A tryptophan, on a strand lying beside a helix, marks the site where this nanobody meets its target, a surface antigen domain-containing protein from Methyloceanibacter sp.

Target: MAAASEGQQLGLSELKARLDQSDRVAAVQALDLALSELGDGVTLVWQRPERGLVGRIKPVSAFRDDKSRVCRHVVYSLALGAYQRQIEGVACREPNGSWSLG

Starting binder: QVQLVESGGGVVQAGGSLRLSCAASGSISSILRMAWYRQAPGNVRRLVAAIILDPPLPNYEDSVRGRFTISRDNAENTVSLQMNSLKPEDTAIYYCNVRYKGAGNGKPTNSWGQGTQVTVSS

This is the structural model for those sequences.
């Protein structure tokens, strides 16, 4: 179960309304990169300066679930101008190599 | 077969700058990602920076953000890493990595360069 974390001042709908499709694609692609390539405790930072958008992704720990999938706890924050949201969650690796959010 | 040629490594004093370059050649249908990794003595190879394409998106390990800039020449299959404000802990072998689809309808694969040494003296 993913849990929303503190730090956000505005509703999720306001942030979503300001992200375009390419922002959302970038956010997902950066998450996949961080989960696949970073060790625990290492933060990946990505940004789209022309959009005022910054993302920070930190895998925190790893475990195996009851289906023996490799899963990682992750902290993901997005900032767009004055808007910020941080999400803590779990992503698990599927047999096809993709990551699914739990 | 894709070949990667790295250049730009060397010895520099702390606070200095270097620019690494990596040119990809061979049968490439599309490039998905270009990246730099580094490996310090006694450590595993770790991601430093990557540029994901479509949309173009630079990503940085946090310890180099603000000091290093990854960029791609759109007309060439070349990726560069501008490294400023270098510190002794940046000393490592730096490896270029390209994730791409080859000619035809193949699945994505990766190529790695031979590595270029960066040494930052205090």
């Amino acid at each position: 179960m993913a849990a929303a974390s503190e730090g956000q001042q505005l509703g999720l709908s306001e942030l979503k309304a300001r992200l375009d499709q390419s922002d959302r694609v970038a956010a997902v692609q950066a998450l996949d990169l961080a989960l696949s390539e970073l060790g625990d405790g290492v933060t990946l930072v990505w940004q789209r300066p022309e959009r005022g958008l910054v993302g920070r992704i930190k895998p925190v720990s790893a475990f195996r679930d009851d289906k023996s999938r490799v899963c990682r706890h992750v902290v993901y924050s997005l900032a767009l101008g004055a808007y910020q949201r941080q999400i803590e969650g779990v992503a698990c690796r599927e047999p096809n190599g993709s990551w699914s959010l739990g | 077969q894709v070949q990667l040629v790295e250049s730009g490594g060397g010895v520099v004093q702390a606070g200095g700058s270097l620019r690494l370059s990596c040119a990809a050649s061979g049968s490439i249908s599309s490039i998905l990602r270009m990246a730099w990794y580094r490996q310090a003595p006694g450590n595993v190879r770790r991601l430093v920076a990557a540029i994901i394409l479509d949309p173009p998106l630079p990503n940085y390990e946090d310890s180099v953000r603000g000091r290093f800039t990854i960029s791609r020449d759109n007309a060439e299959n070349t990726v560069s890493l501008q490294m400023n404000s270098l510190k002794p802990e940046d000393t490592a072998i730096y490896y270029c990595n390209v994730r791409y689809k080859g000619a035809g309808n193949g699945k994505p694969t990766n190529s790695w360069g031979q590595g270029t040494q960066v040494t930052v003296s205090s």

Nothing here is measured: all structures and effects on binding are a model's predictions. Numbering runs sequentially along each chain, not by an antibody scheme. Every mutation is in the binder, in CDR2 unless noted, and each mutant is compared with the reference, the best design so far.

Q: What does Ala50Met + Pro55His + Leu57Glu do to binding?

A: It severely impairs predicted binding. In the reference, Ala50 grazes target Leu33, Pro55 rests on target Val25, and Leu57 lies against target Ala26, Trp46 and Arg48. The mutant cannot be placed reliably, so its contacts are unknown.

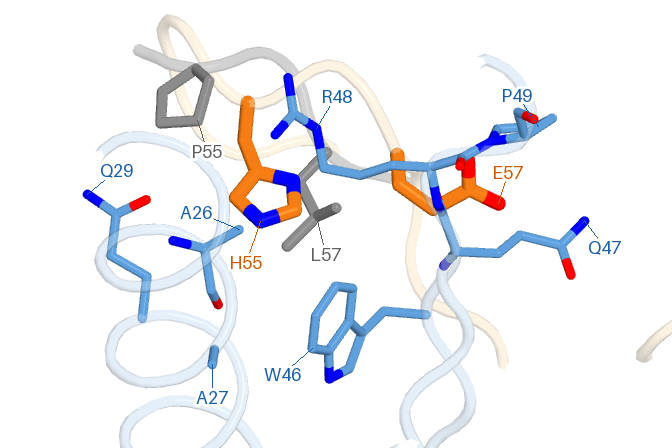
Pro55His + Leu57Glu, overlaid on the reference pose near target Ala26, Trp46 and Arg48, with old side chains gray, new ones orange and target residues blue. Here and below, any dashes link polar atoms that lie close in one sampled model; a bond that most other predictions lack is treated as absent in the text.

Q: Does Ala50Phe + Pro55Val + Leu57Trp favour binding or disfavour it?

A: The model strongly disfavours it and finds no dependable pose. All three replacements are hydrophobic, so nonpolar character alone seems insufficient here.

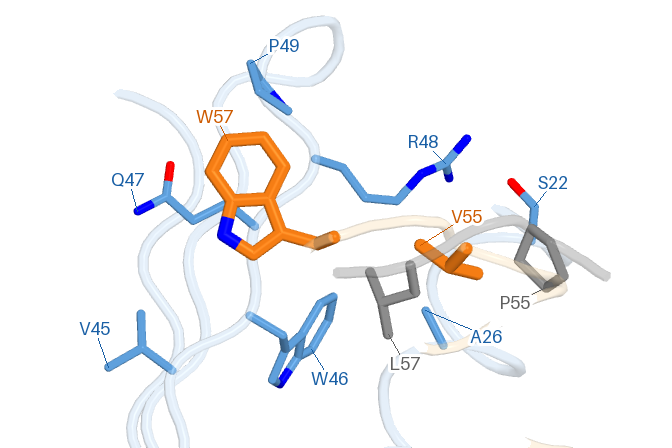
Pro55Val + Leu57Trp near target Ser22, Ala26 and Trp46.

Q: How would binding shift with Leu57Pro + Asn59Thr?

A: It is predicted to weaken sharply. Pro57 keeps leucine's partners and adds target Gln47, while Thr59 keeps target Leu44 but trades Leu33 for Trp46. Proline's rigidity or the lost Leu33 contact may be responsible.

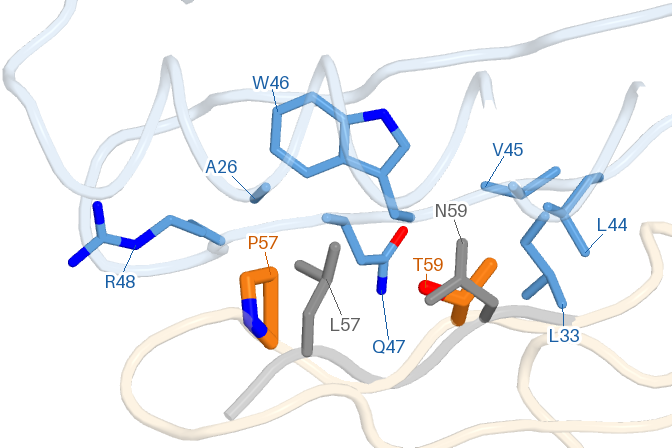
Leu57Pro + Asn59Thr beside target Leu33, Leu44 and Trp46.

Q: How does Asp54Leu + Leu57Met affect affinity?

A: Predicted affinity hardly changes. Where Asp54 only brushes the target, the Leu54 backbone hydrogen-bonds to its Gln29. Flexible Met57 adds target Ala30, and binder Pro58 gains a backbone bond to target Gln47. These extra contacts bring no evident benefit, and the starting design remains the reference.

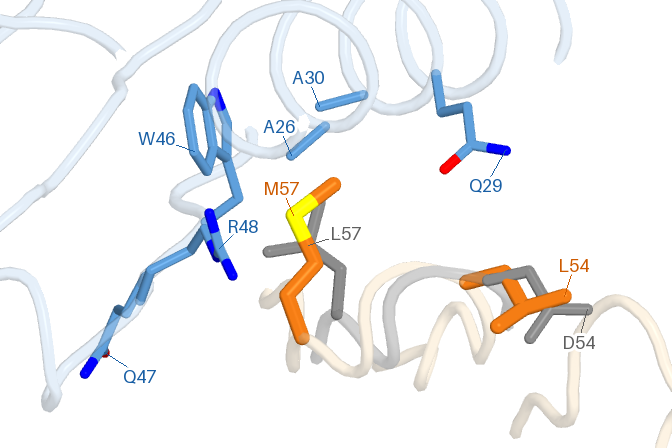
Asp54Leu + Leu57Met beside target Gln29, Ala30 and Trp46.

Q: What does Leu53Thr + Pro55Asp do to binding?

A: It greatly impairs modelled binding, leaving no trustworthy pose. Leu53 has no lasting target contact to lose, whereas Pro55 covers target Val25. A charge beside that nonpolar residue may be costly, though Leu53 could matter for loop shape.

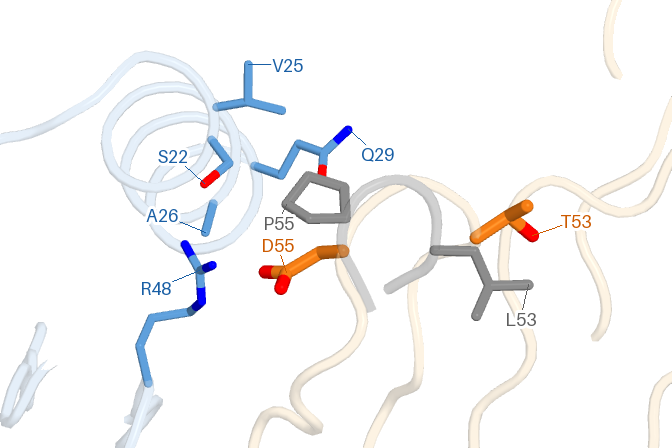
Leu53Thr + Pro55Asp with target Ser22, Val25 and Gln29.

Q: Does Ile52Trp + Pro58Leu favour binding or disfavour it?

A: It favours predicted binding, and this mutant becomes the reference. Trp52 leans on target Gln29, as isoleucine does. Pro58 only skims the target strand, but Leu58 bonds backbone to backbone with its Gln47 and touches its Pro49, plausibly helped by the amide hydrogen that proline lacks. The binder's Pro56 backbone also bonds to target Arg48, while binder Leu57 and Arg33 lose target Arg48 and Leu33, respectively.

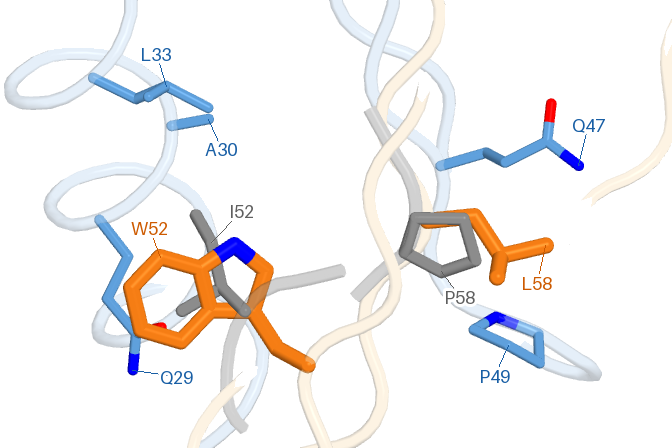
Ile52Trp + Pro58Leu beside target Gln29, Gln47 and Pro49.

Q: How would binding shift with Trp52Met + Pro55Ile + Leu57Asp?

A: It is expected to weaken. Met52 adds target Leu33, and Ile55 adds a backbone bond to target Gln29. Asp57 keeps leucine's target neighbours, Ala26 and Trp46, and holding a carboxylate against them may outweigh those gains.

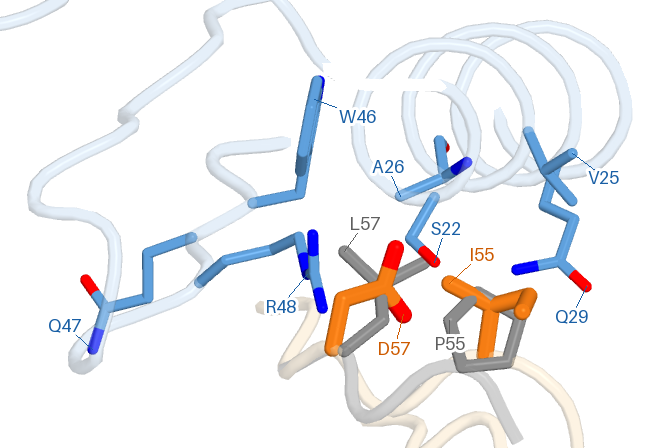
Pro55Ile + Leu57Asp beside target Val25, Ala26 and Trp46.

Q: What is the effect of Pro55Leu + Leu58Met on affinity?

A: Computed affinity falls steeply. Met58 preserves leucine's contacts, but Leu55 leaves target Ser22 and Val25 for Arg48. Hydrogen bonds from binder Tyr37 to target Glu37 and binder Pro56 to target Arg48 disappear, suggesting a disturbance beyond the loop.

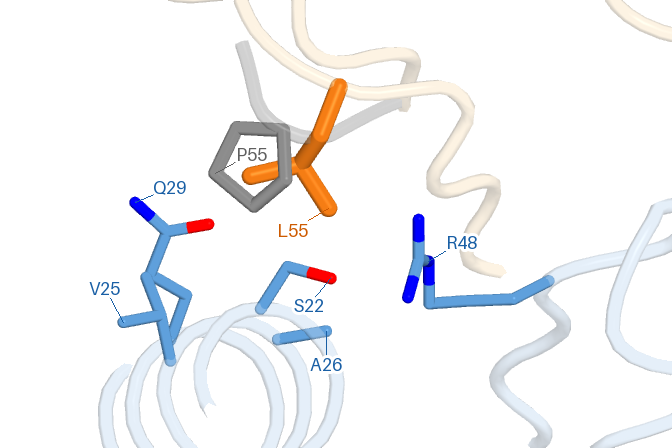
Pro55Leu with target Ser22, Val25 and Arg48.

Q: What does Arg33Leu + Pro56Glu + Leu58Ile do to binding?

A: It impairs predicted binding. In CDR1, position 33 loses its faint touch on target Leu33 and Glu37. Glu56 retains the backbone bond to target Arg48, and Ile58 adds packing against target Gln47. The contacts do not readily explain the decline.

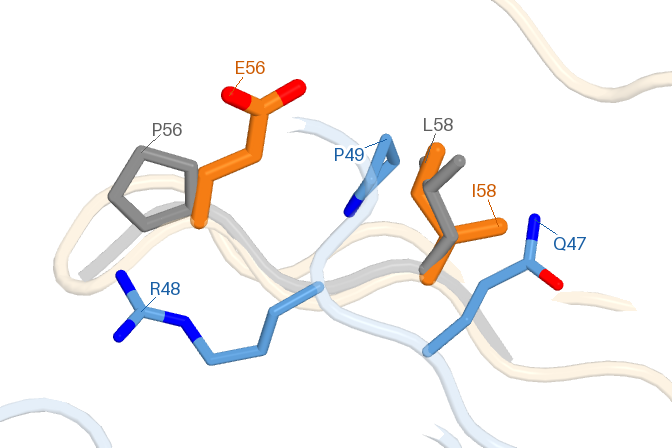
Pro56Glu + Leu58Ile beside target Gln47, Arg48 and Pro49.

Q: Does Trp52Tyr + Leu57Val + Leu58Ile favour binding or disfavour it?

A: Neither, the model suggests, so the reference stands. Each position keeps its chemical class and its target partners, which may explain the tolerance, although binder Asn59 slips off target Leu33.

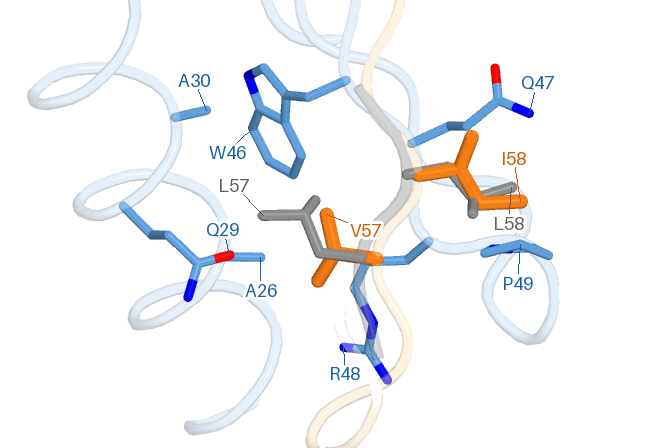
Leu57Val + Leu58Ile beside target Ala26, Trp46 and Pro49.

Q: How would binding shift with Trp52Phe + Leu57Thr + Thr109Gln?

A: It is predicted to strengthen, and all three mutations enter the reference. Phe52 reaches target Leu33 as well as Gln29. Thr57 keeps target Ala26 and exchanges Trp46 for Arg48, while binder Asn59 picks up that tryptophan. The binder gains a backbone bond from Asp54 to target Gln29 and loses the one from Pro56 to target Arg48. Smaller side chains may let the loop settle better. Position 109, in CDR3, makes no stable contact before or after, but its contribution is not isolated.

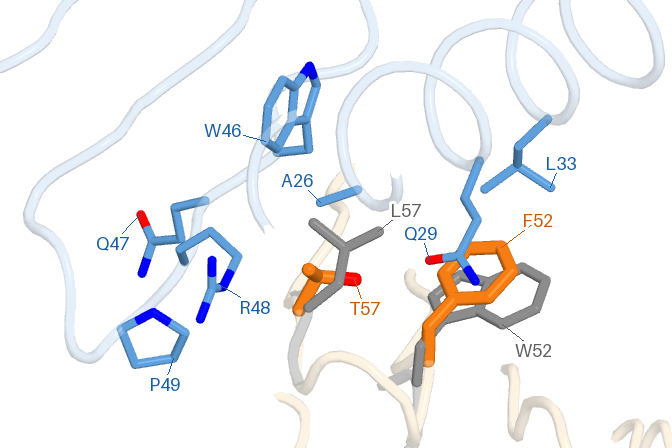
Trp52Phe + Leu57Thr beside target Ala26, Gln29, Leu33 and Arg48.

Q: How does Leu58Phe + Asn59Tyr affect affinity?

A: Predicted affinity decreases. Phe58 keeps its backbone bond to target Gln47 but stops packing there. Tyr59 adds target Gln29 and Ala30 and bonds to the backbone of target Ala26, while binder Phe52 loses target Leu33. Despite its extra contacts, the tyrosine may crowd the site.

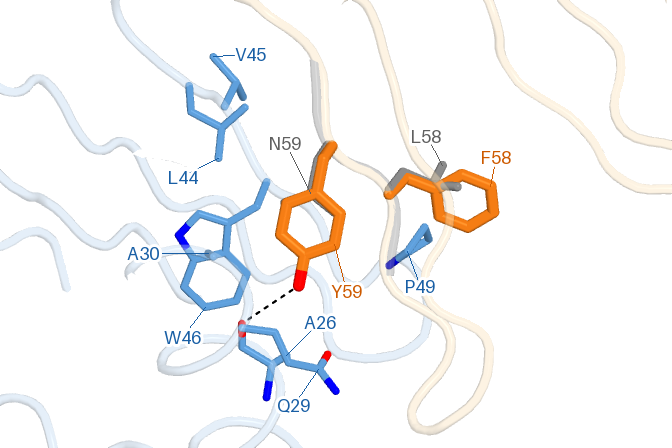
Leu58Phe + Asn59Tyr beside target Ala26, Ala30 and Pro49.

Q: What does Phe52Leu + Pro55Ser do to binding?

A: It badly impairs modelled binding. Leu52 keeps target Gln29 but loses Leu33. Pro55 spans target Ser22, Val25, Ala26 and Arg48, whereas serine reaches only the middle two. Binder Asp54 also loses its bond to target Gln29, as though the loop loosens without the proline ring.

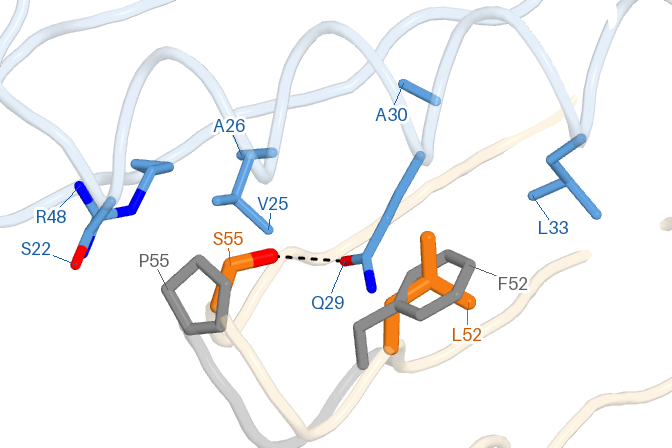
Phe52Leu + Pro55Ser with target Val25, Gln29 and Leu33.

Q: Does Phe52Val + Leu58Tyr favour binding or disfavour it?

A: Neither, by prediction, and the reference is retained. Val52 scarcely reaches target Gln29 and loses Leu33, while Tyr58 keeps the backbone bond and target Pro49. Binder Arg33 returns to target Leu33, perhaps compensating.

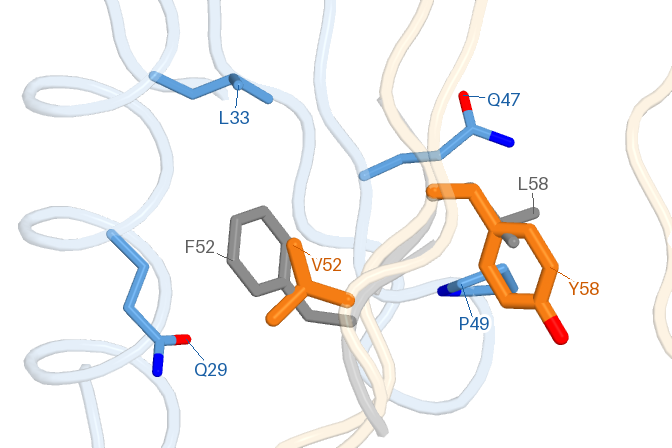
Phe52Val + Leu58Tyr with target Gln29, Leu33 and Pro49.

Q: How would binding shift with Phe52Leu + Leu58Ile?

A: It is expected to weaken. Binder Leu52 and Asn59 both lose target Leu33, possibly leaving it exposed, and Ile58 bonds to target Gln47 without packing against it. The drop is smaller than with Phe52Leu + Pro55Ser, which points to an added cost from that serine.

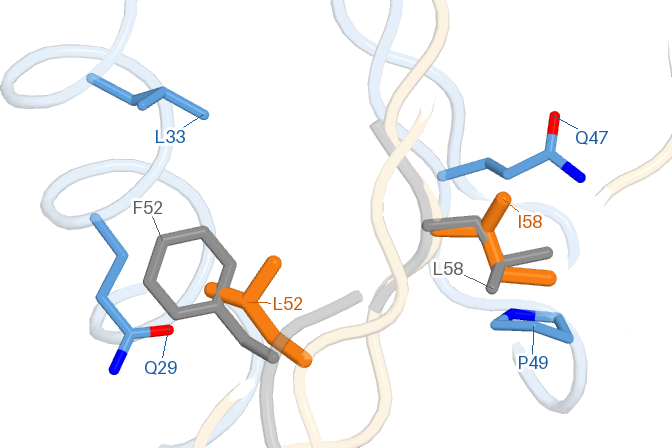
Phe52Leu + Leu58Ile with target Gln29, Leu33 and Gln47.

Q: What is the effect of Phe52Lys + Pro55Val + Leu58Gln on affinity?

A: Computed affinity decreases greatly. Lys52 loses target Leu33, Val55 loses target Arg48, and Gln58 gives up target Pro49 while adding a hydrogen bond to Gln47. Binder Asp54 no longer bonds to target Gln29. One new polar contact seemingly cannot repay these losses.

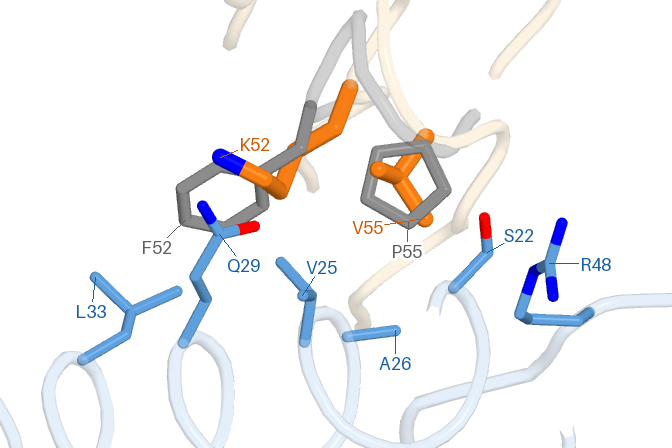
Phe52Lys + Pro55Val with target Val25, Gln29 and Leu33.

The best design overall carries Ile52Phe + Leu57Thr + Pro58Leu + Thr109Gln and is predicted to bind far better than the start, with a confidently modelled interface.

Final binder: QVQLVESGGGVVQAGGSLRLSCAASGSISSILRMAWYRQAPGNVRRLVAAIFLDPPTLNYEDSVRGRFTISRDNAENTVSLQMNSLKPEDTAIYYCNVRYKGAGNGKPQNSWGQGTQVTVSS

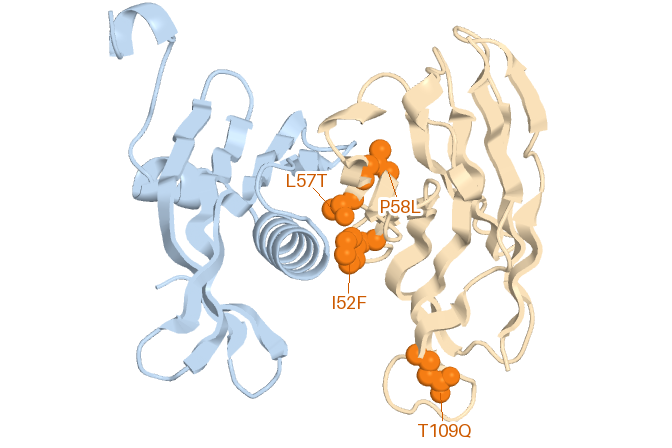
The final complex, with the target pale blue, the binder pale orange and side chains that differ from the start as orange spheres.

Q: What does this target want from a binder?

A: The predictions favour backbone pairing with its strand and compact packing against its helix. Binder Leu58, Tyr60 and Asp62 pair with target Gln47, Val45 and Thr43. In the binder's framework, which goes unmutated, Asp62 also forms a salt bridge with target Arg56, Tyr37 bonds to target Glu37, and Leu47 covers target Leu33 and Leu38.

In CDR2, the favoured combination has phenylalanine at 52 against target Gln29 and Leu33, proline at 55 against the helix, a modest uncharged side chain at 57, leucine at 58 against target Pro49, and asparagine at 59. Positions 52, 57 and 58 allow some latitude, depending on their companions.

The predictions argue against replacing Pro55 or Asn59, and against an acid, proline or tryptophan at 57. Every such mutant fares worse, although none tests one of these changes alone.